A nanobody against the UPF0102 protein DBX93_03255

An arginine on a target helix lies between the CDR1 and CDR3 loops of our starting nanobody, offering both a hydrocarbon stem and a charged tip. The target is the UPF0102 protein DBX93_03255 from Eubacteriales. Every structure and every effect on binding described here is computed, not measured.

Target sequence: MTTKNIGDRGEALAARELKKHGYRILAKNFRSAHGEIDIIAEDRDVLVFVEVKTRKDCAGNFDAYGLPCEAVNADKQRHILYTARVFLAQHPTDKYIRFDVIEVYLGKDVRINHIESAFEAR

Starting nanobody: EVKLVESGGGLVQPGGSLRLSCAASGSVSSLDPMGWYRQTPGKQRDLVADIESDGITYYGDSVKGRFTISRDNTKNTVYLQMNSLKPEDTAVYYCYGWLTISKIYWGQGTQVTVSS

Structure prediction before any mutation:
């Protein structure tokens, strides 16, 4: 399975998880000149911008060598924020804005960890 | 209350230059980022240029190399230097500024027309 196929599967599973918890998917792979947001979703109260992190053989917060799975770094956060502003300029809303991470672990069984408010807008 | 006041639009020949400015007035500490969108009739607004308070800039592909954005943080003012203007640059140019991720302010728009 290629890196792209692993990522595509992770994003599909994350979208399914969001729908299962009452979110409506507004966009997938929304791009700007300077970044991409994997999933944009909403419920009645919140518009959420989701980064999906797909891993194989990562138990809990560590990879096979005991190192923690990577958080969204500052440069990635900056590009996500830029891209979110592009979306919001095109789709005004009064909802609360949230930035989430969904971790998808593809092992023997699929495990999904939804981290609400993984980082804050400045 | 924040208001964005734009100036510098007008009519110019192809190959010419214009400089737009946009000043934020009202009681705000700062807007970050600030920038410009443009709109031709029947189309959505396109990003022209954007600048963060720390000086990081973003440009739309069609203007890169021809337009330069800058800002004066002490005046909450952004400037757009537009060089080598083409007829396809004809549009209403809107200044914007973000107060928070959920609050954007827009200027009234200024017409730029590039025609011989």
């Amino acid at each position: 399975m290629t890196t792209k196929n692993i990522g595509d599967r992770g994003e599909a599973l994350a979208a399914r998880e969001l729908k299962k918890h009452g979110y409506r998917i507004l966009a997938k792979n929304f791009r700007s000149a300077h970044g991409e947001i994997d999933i944009i979703a909403e419920d009645r109260d919140v518009l959420v911008f989701v980064e999906v992190k797909t891993r194989k053989d990562c138990a809990g917060n560590f990879d096979a060598y005991g190192l923690p799975c990577e958080a969204v770094n500052a440069d990635k956060q900056r590009h996500i924020l830029y891209t979110a502003r592009v979306f919001l300029a095109q789709h005004p809303t009064d909802k609360y804005i949230r930035f989430d991470v969904i971790e998808v672990y593809l092992g023997k069984d699929v495990r999904i960890n939804h981290i609400e408010s993984a980082f804050e807008a400045r | 209350e924040v208001k964005l006041v734009e100036s510098g639009g007008g009519l110019v020949q192809p190959g010419g230059s214009l400089r737009l400015s946009c000043a934020a007035s009202g009681s705000v500490s700062s807007l970050d980022p600030m920038g410009w969108y443009r709109q031709t009739p029947g189309k959505q607004r396109d990003l022209v240029a954007d600048i963060e308070s720390d000086g990081i800039t973003y440009y739309g592909d069609s203007v890169k190399g021809r337009f330069t954005i800058s800002r004066d943080n002490t005046k909450n003012t952004v400037y757009l230097q537009m060089n080598s203007l083409k007829p396809e640059d004809t549009a209403v140019y809107y200044c914007y500024g973000w107060l928070t991720i959920s609050k954007i302010y827009w200027g009234q728009g200024t017409q730029v027309t590039v025609s011989s």

Numbering is sequential along each chain and follows no antibody scheme. The arginine is target R85, and the binder's P33, W98 and I101 rest against it. Nearby, binder E52 and D54 form salt bridges with target R78, while binder Y58 lies against target H34 and Y82. All mutations are in the binder, and each mutant is built on the running best and compared with it.

Mutant 1. Y58V, in CDR2, comes out far behind in the prediction. The tyrosine lies against target H34 and Y82, whereas the valine mutant cannot be placed reliably on the target. A short, branched side chain probably cannot cover what a flat ring does.

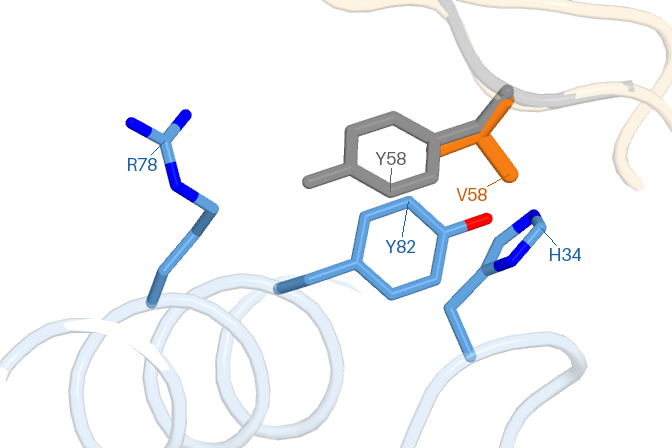
Y58V laid onto the earlier design's pose, with the old side chain in gray, the new one in orange and target H34, R78 and Y82 in blue. In every panel, a dashed line is a polar contact in that particular model; the text counts only contacts that most of the models share.

Mutant 2. Y58L is predicted to bind worse. Leucine is longer than valine and also hydrophobic, but again no dependable pose emerges. Hydrophobicity alone seems insufficient beside the rings of target H34 and Y82.

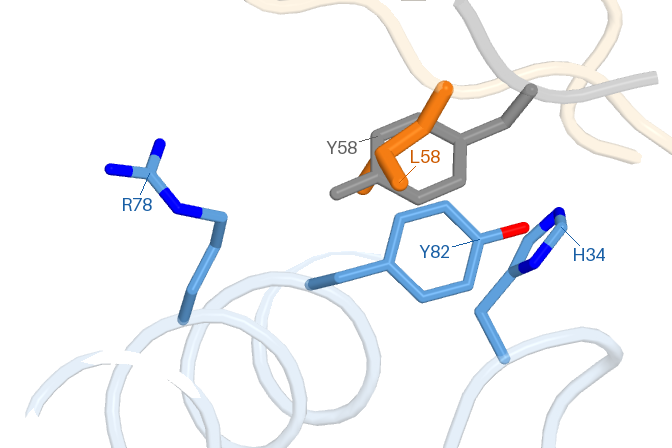
Y58L with target H34, R78 and Y82.

Mutant 3. D32S and P33D in CDR1, together with I56R in CDR2, are far inferior by the score. Beforehand, binder D32 has no steady partner, P33 touches target R85 and I56 touches target R78. The mutant's placement is uncertain, and we cannot divide the blame among its mutations.

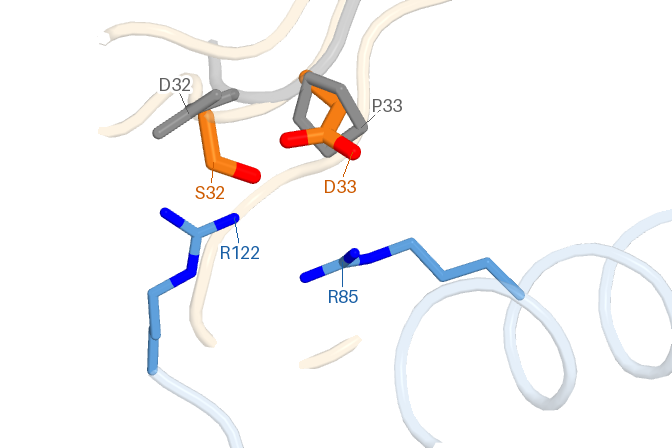
P33D and D32S laid onto the earlier design's pose, with target R85 and R122.

Mutant 4. With P33Q in CDR1 and Y58D and Y59E in CDR2, the design falls far behind in the prediction. Polar or acidic groups replace the proline against target R85, the ring against target H34 and Y82, and a tyrosine that only grazes H34. No trustworthy pose results, perhaps because so much nonpolar surface goes at once.

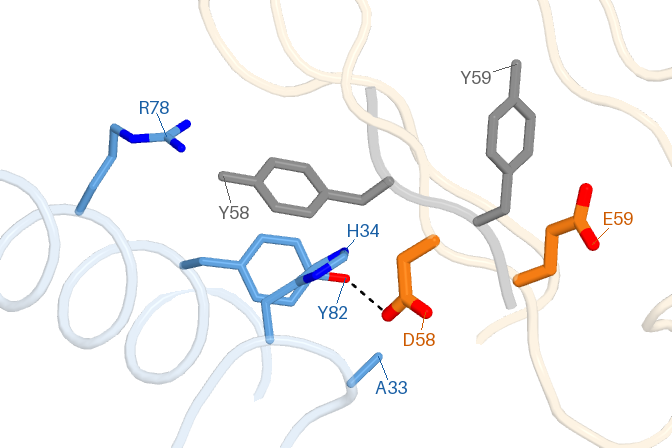
Y58D and Y59E with target A33, H34, R78 and Y82.

Mutant 5. D32S in CDR1, Y58F in CDR2 and Y96D in CDR3 are together predicted to bind better, and all are carried forward. Binder positions 32 and 96 previously had no steady partners. Now S32 hydrogen-bonds to the backbone of target R122, and D96 forms a salt bridge with target R85. F58, lacking the hydroxyl, keeps target H34 and Y82 and adds R78 and H79. The pose also shifts, taking binder I101 off target R85 and L88. Each mutation has a plausible benefit, but none is tested alone.

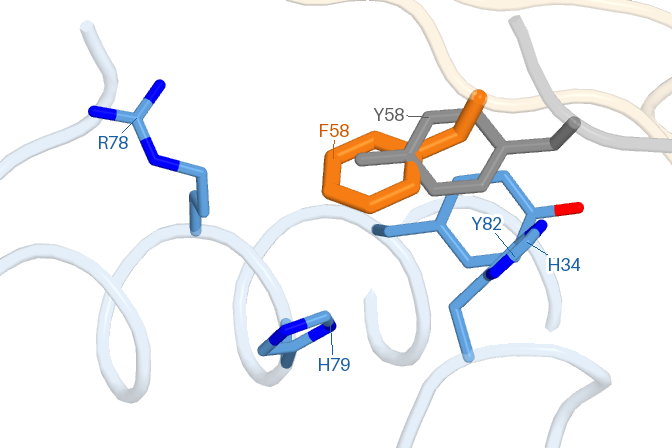
Y58F with target H34, R78, H79 and Y82.

Mutant 6. F58N in CDR2, with W98F and I101N in CDR3, is inferior by the score. N58 keeps none of the phenylalanine's steady contacts. The smaller ring at 98 loses target R85 and L88, although it retains L81, F99 and A121. N101 gives up the isoleucine's contacts with target I97, F99, E120 and A121 and only brushes target Y96. Reduced nonpolar coverage is a likely cause, though it cannot be assigned to one position.

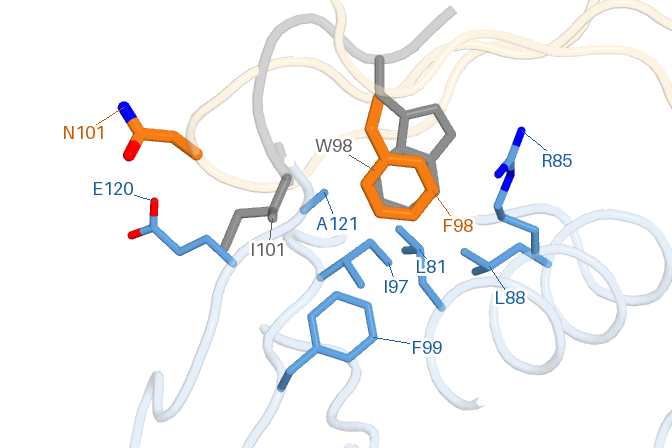
W98F and I101N with target L81, R85, L88, I97, F99, E120 and A121.

Mutant 7. I101L, in CDR3, comes out behind in the prediction. Leucine is the same size as isoleucine but branches farther from the backbone. In this pose it trades the contacts with target I97, F99, E120 and A121 for a backbone-to-backbone hydrogen bond with I97. That bond, and a salt bridge gained between binder E52 and target R122, apparently do not repay the lost packing.

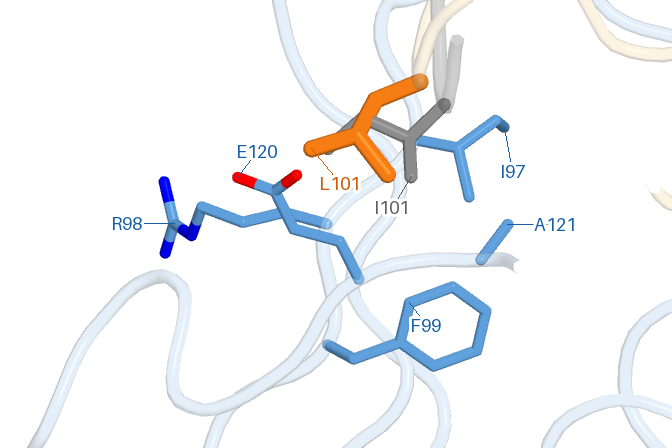
I101L with target I97, R98, F99, E120 and A121.

Mutant 8. P33D, on its own in CDR1, is predicted to bind far worse. Proline sits against target L81 and R85, and the aspartate mutant has no reliable pose. An acid near an arginine looks attractive, but this spot may need proline's compact nonpolar ring or its restraint on the loop. This mutation could by itself account for the result of mutant 3.

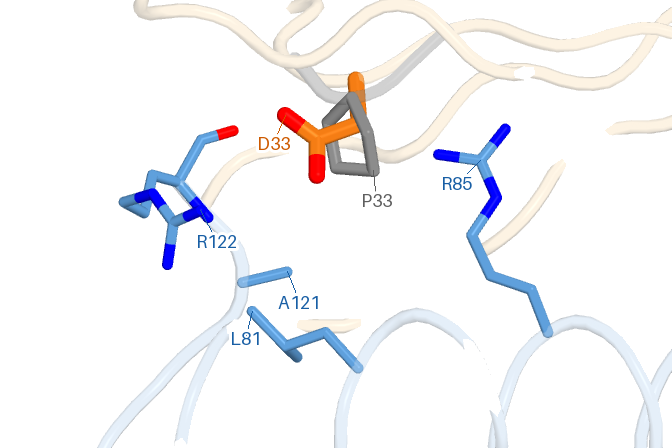
P33D with target L81, R85, A121 and R122.

Mutant 9. I104V, in CDR3, is inferior by the score. Both side chains make only glancing contact with target L88 and I97. Elsewhere, binder D50 leaves target Y82, while binder P33 and E52 gain contact with the target's C-terminal end. The local contacts do not explain the loss.

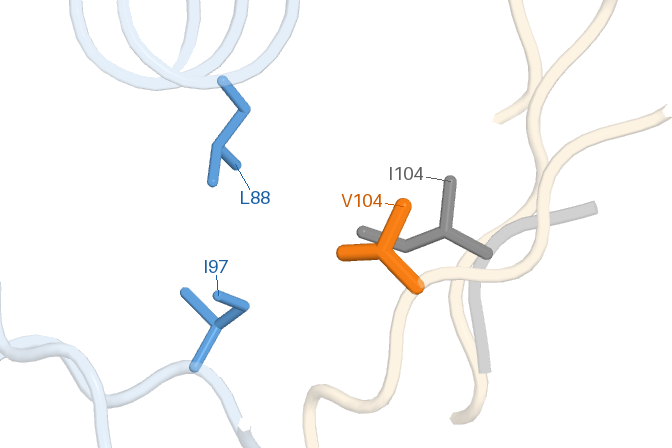
I104V with target L88 and I97.

Mutant 10. The prediction puts F58H, in CDR2, behind the running best. Histidine keeps target H34 and Y82 but loses R78 and H79, and the salt bridge from binder D50 to target R85 also disappears. A smaller, more polar ring seems an incomplete substitute for phenylalanine.

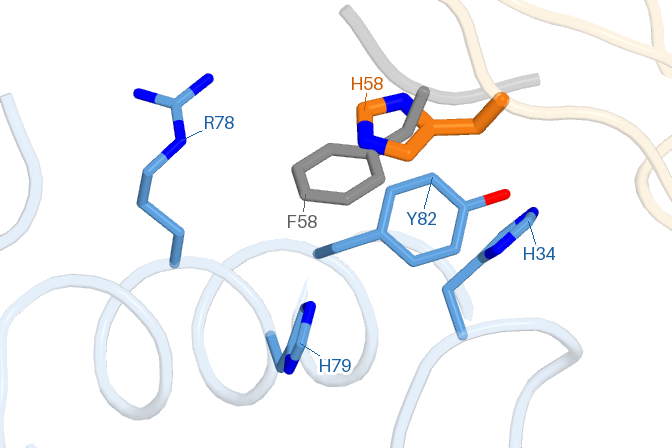
F58H with target H34, R78, H79 and Y82.

Mutant 11. Y59L, in CDR2, comes out about level and is not kept. Both residues hydrogen-bond to target H34 through their own backbone, which plausibly explains why this side-chain swap matters so little.

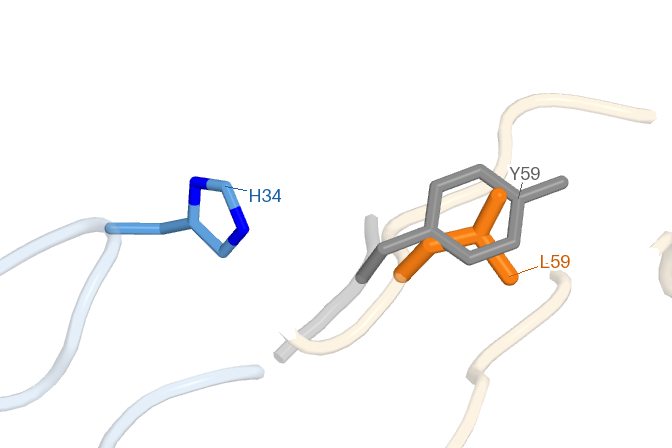
Y59L with target H34.

Mutant 12. D50I, D54A and F58Q, all in CDR2, are predicted to bind worse. I50 touches target Y82 and R85 but cannot form the aspartate's salt bridge with R85, and A54 loses the salt bridge with target R78. Q58 retains target R78 and Y82 while losing H34 and H79. Removing acids from a basic surface and removing the ring could both contribute.

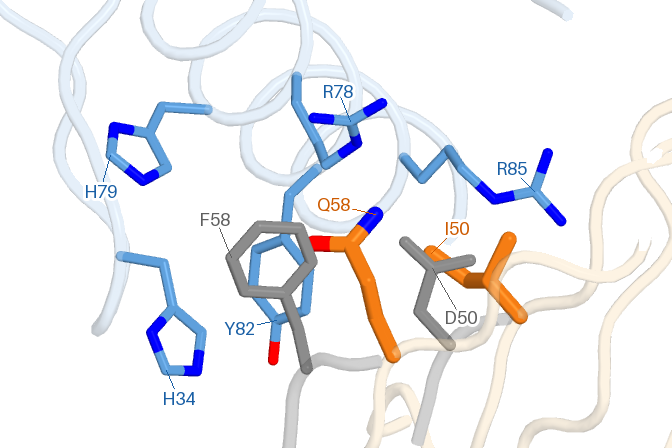
F58Q and D50I with target H34, R78, H79, Y82 and R85.

Mutant 13. I56R, in CDR2, is superior by the score and joins the running best. Like isoleucine, the arginine lies against target R78, but it brings a like charge close. Arginines can stack, and nearby binder acids may soften the repulsion. Elsewhere, binder P33 moves from target R85 toward A121 and R122, and the hydrogen bond from framework Y37 switches from target R85 to the backbone of Y82. The gain may come from this resettling, since the local contact does not explain it. Notice that I56R, like D32S, was part of mutant 3: a losing combination can contain a useful mutation.

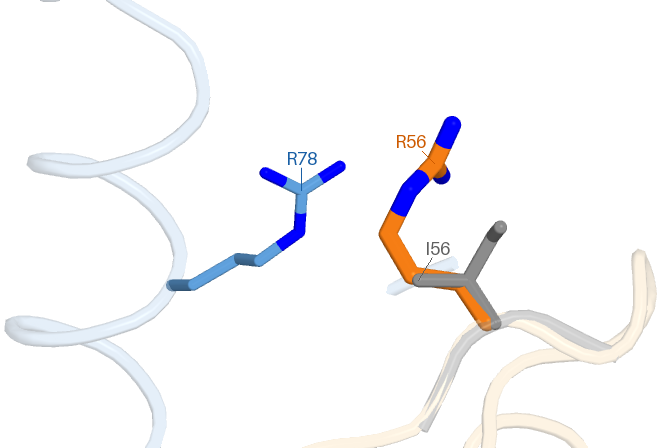
I56R beside target R78, with the old binder laid onto the new pose.

Mutant 14. D50N, in CDR2, leaves the design far behind in the prediction. Asparagine has nearly the same shape as aspartate but no charge. The salt bridge with target R85 becomes a hydrogen bond, and contact with target Y82 is lost. Framework Y37 and Q44 also lose their hydrogen bonds to the target backbone. The cost may lie in this wider disturbance as much as in the missing charge.

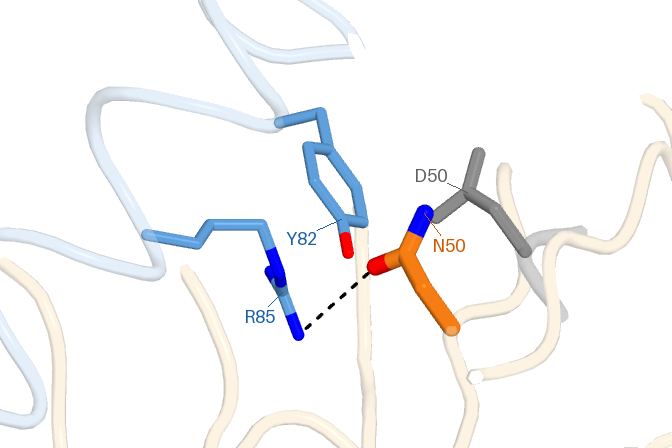
D50N with target Y82 and R85.

Mutant 15. I101L, in CDR3, is this time predicted to bind better and is carried forward. In the current running best, isoleucine touches only target E120, whereas leucine reaches L81, F99, E120 and A121. Binder S53 also gains a hydrogen bond to the backbone of target R122. The only sequence difference from mutant 7 is R56, which apparently seats the binder so that leucine adds nonpolar contact. The value of a mutation depends on its background.

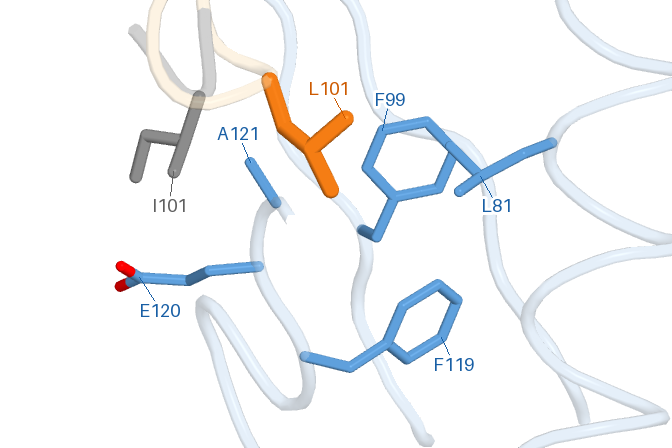
I101L with target L81, F99, F119, E120 and A121.

Mutant 16. P33W, in CDR1, is far inferior by the score. Proline now only skims target R85, while tryptophan contacts L81, Y82, R85 and R122 and hydrogen-bonds to the R122 backbone. However, framework Q44 loses target R31 and V86, and framework L47 loses target H34. The bulky ring may gain its contacts by unseating the framework.

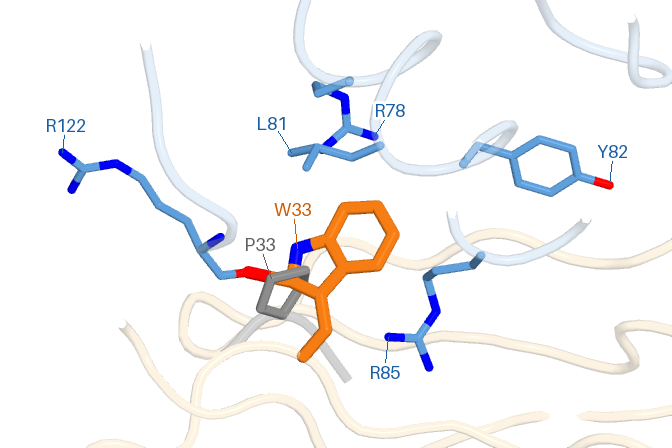
P33W with target R78, L81, Y82, R85 and R122.

Mutant 17. F58L, in CDR2, is predicted to bind far worse. Phenylalanine here lies against target H79 and Y82, and leucine keeps Y82 but exchanges H79 for R78. Binder Q44 and S53 lose their hydrogen bonds to the target backbone. As in mutants 1 and 2, an aliphatic group seems unable to stand in for the flat ring.

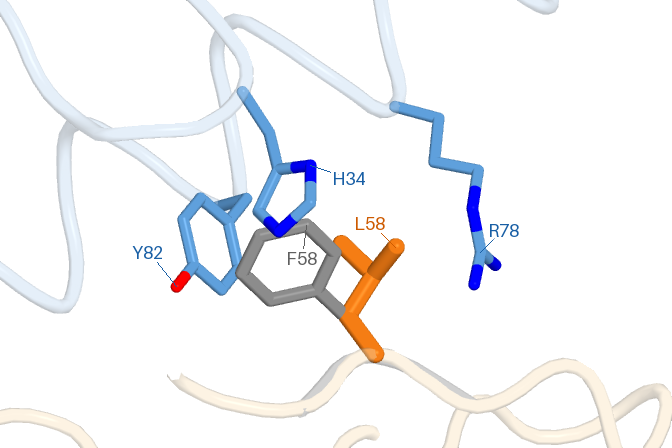
F58L with target H34, R78 and Y82, the old binder laid onto the new pose.

Mutant 18. G35H, in CDR1, comes out far behind in the prediction. Glycine makes only slight contact with target R85, and with histidine the complex cannot be modelled with confidence. There may be no room for a ring here, or the nanobody's own fold may favor glycine.

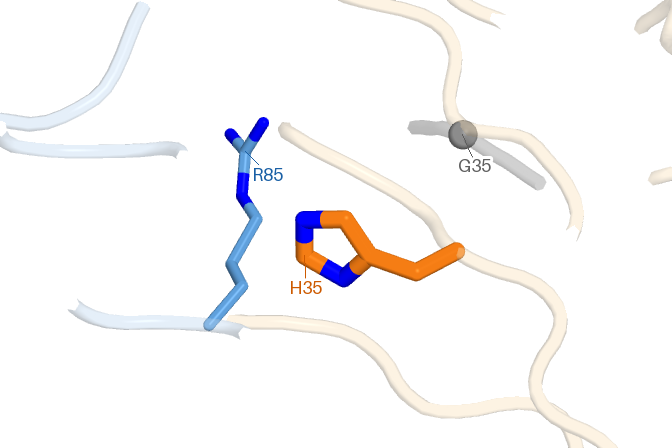
G35H with target R85.

Mutant 19. D50S in CDR2, with L101A and I104L in CDR3, is about even by the score and is not kept. S50 hydrogen-bonds to target R85 in place of the salt bridge and loses Y82. A101 retains only target E120, while L104 touches target R85 and L88 just as isoleucine does. The contacts do not explain why these losses cost so little, and the mutations may offset one another. Neither D50 nor L101 is therefore indispensable in every setting.

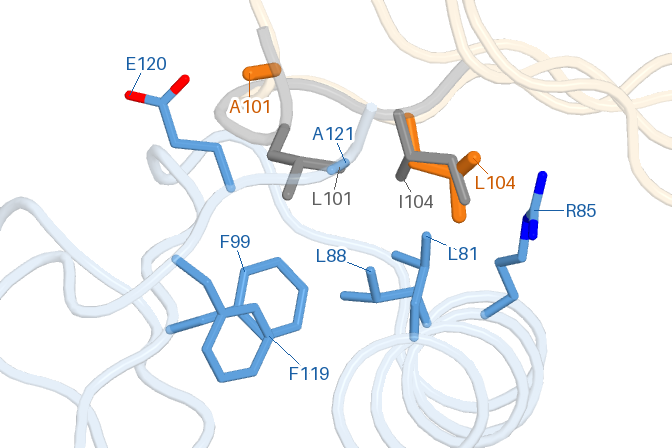
L101A and I104L with target L81, R85, L88, F99, F119, E120 and A121.

The best design overall is mutant 15, which carries D32S, I56R, Y58F, Y96D and I101L. It has a confidently modelled interface and is predicted to bind far better than the starting nanobody.

Final nanobody: EVKLVESGGGLVQPGGSLRLSCAASGSVSSLSPMGWYRQTPGKQRDLVADIESDGRTFYGDSVKGRFTISRDNTKNTVYLQMNSLKPEDTAVYYCDGWLTLSKIYWGQGTQVTVSS

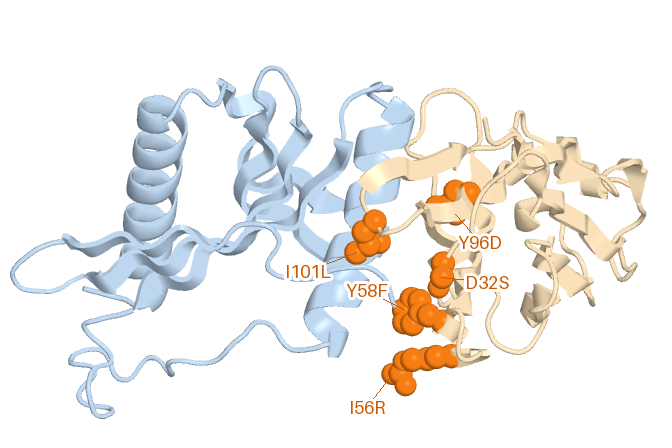
The whole final complex, with the target in pale blue, the binder in pale orange and the side chains that differ from the start as orange spheres.

What does this target want? Around target R85, the predictions favor acids for the charged tip, at binder positions 50 and 96, and nonpolar surfaces along the stem from W98, I104 and W106. Against target H79 and Y82 they favor a six-membered aromatic ring at binder position 58, phenylalanine in the best design. Beside target R78, they favor arginine over isoleucine at binder position 56, with E52 supplying a salt bridge. For the patch around target L81, F99 and A121, they favor leucine at binder position 101 once R56 is present. Binder S32, S53, Y37, Q44 and S102 complete the modelled interface with hydrogen bonds to the target backbone, although their separate contributions are untested.

The predictions favor keeping the compact P33 and G35, and they tolerate leucine at binder position 59. They disfavor aliphatic or small polar replacements at 58, an acid or a bulky ring at 33, histidine at 35, asparagine at 50 and valine at 104. Added contacts at one position are no sure gain if the framework loses its own elsewhere.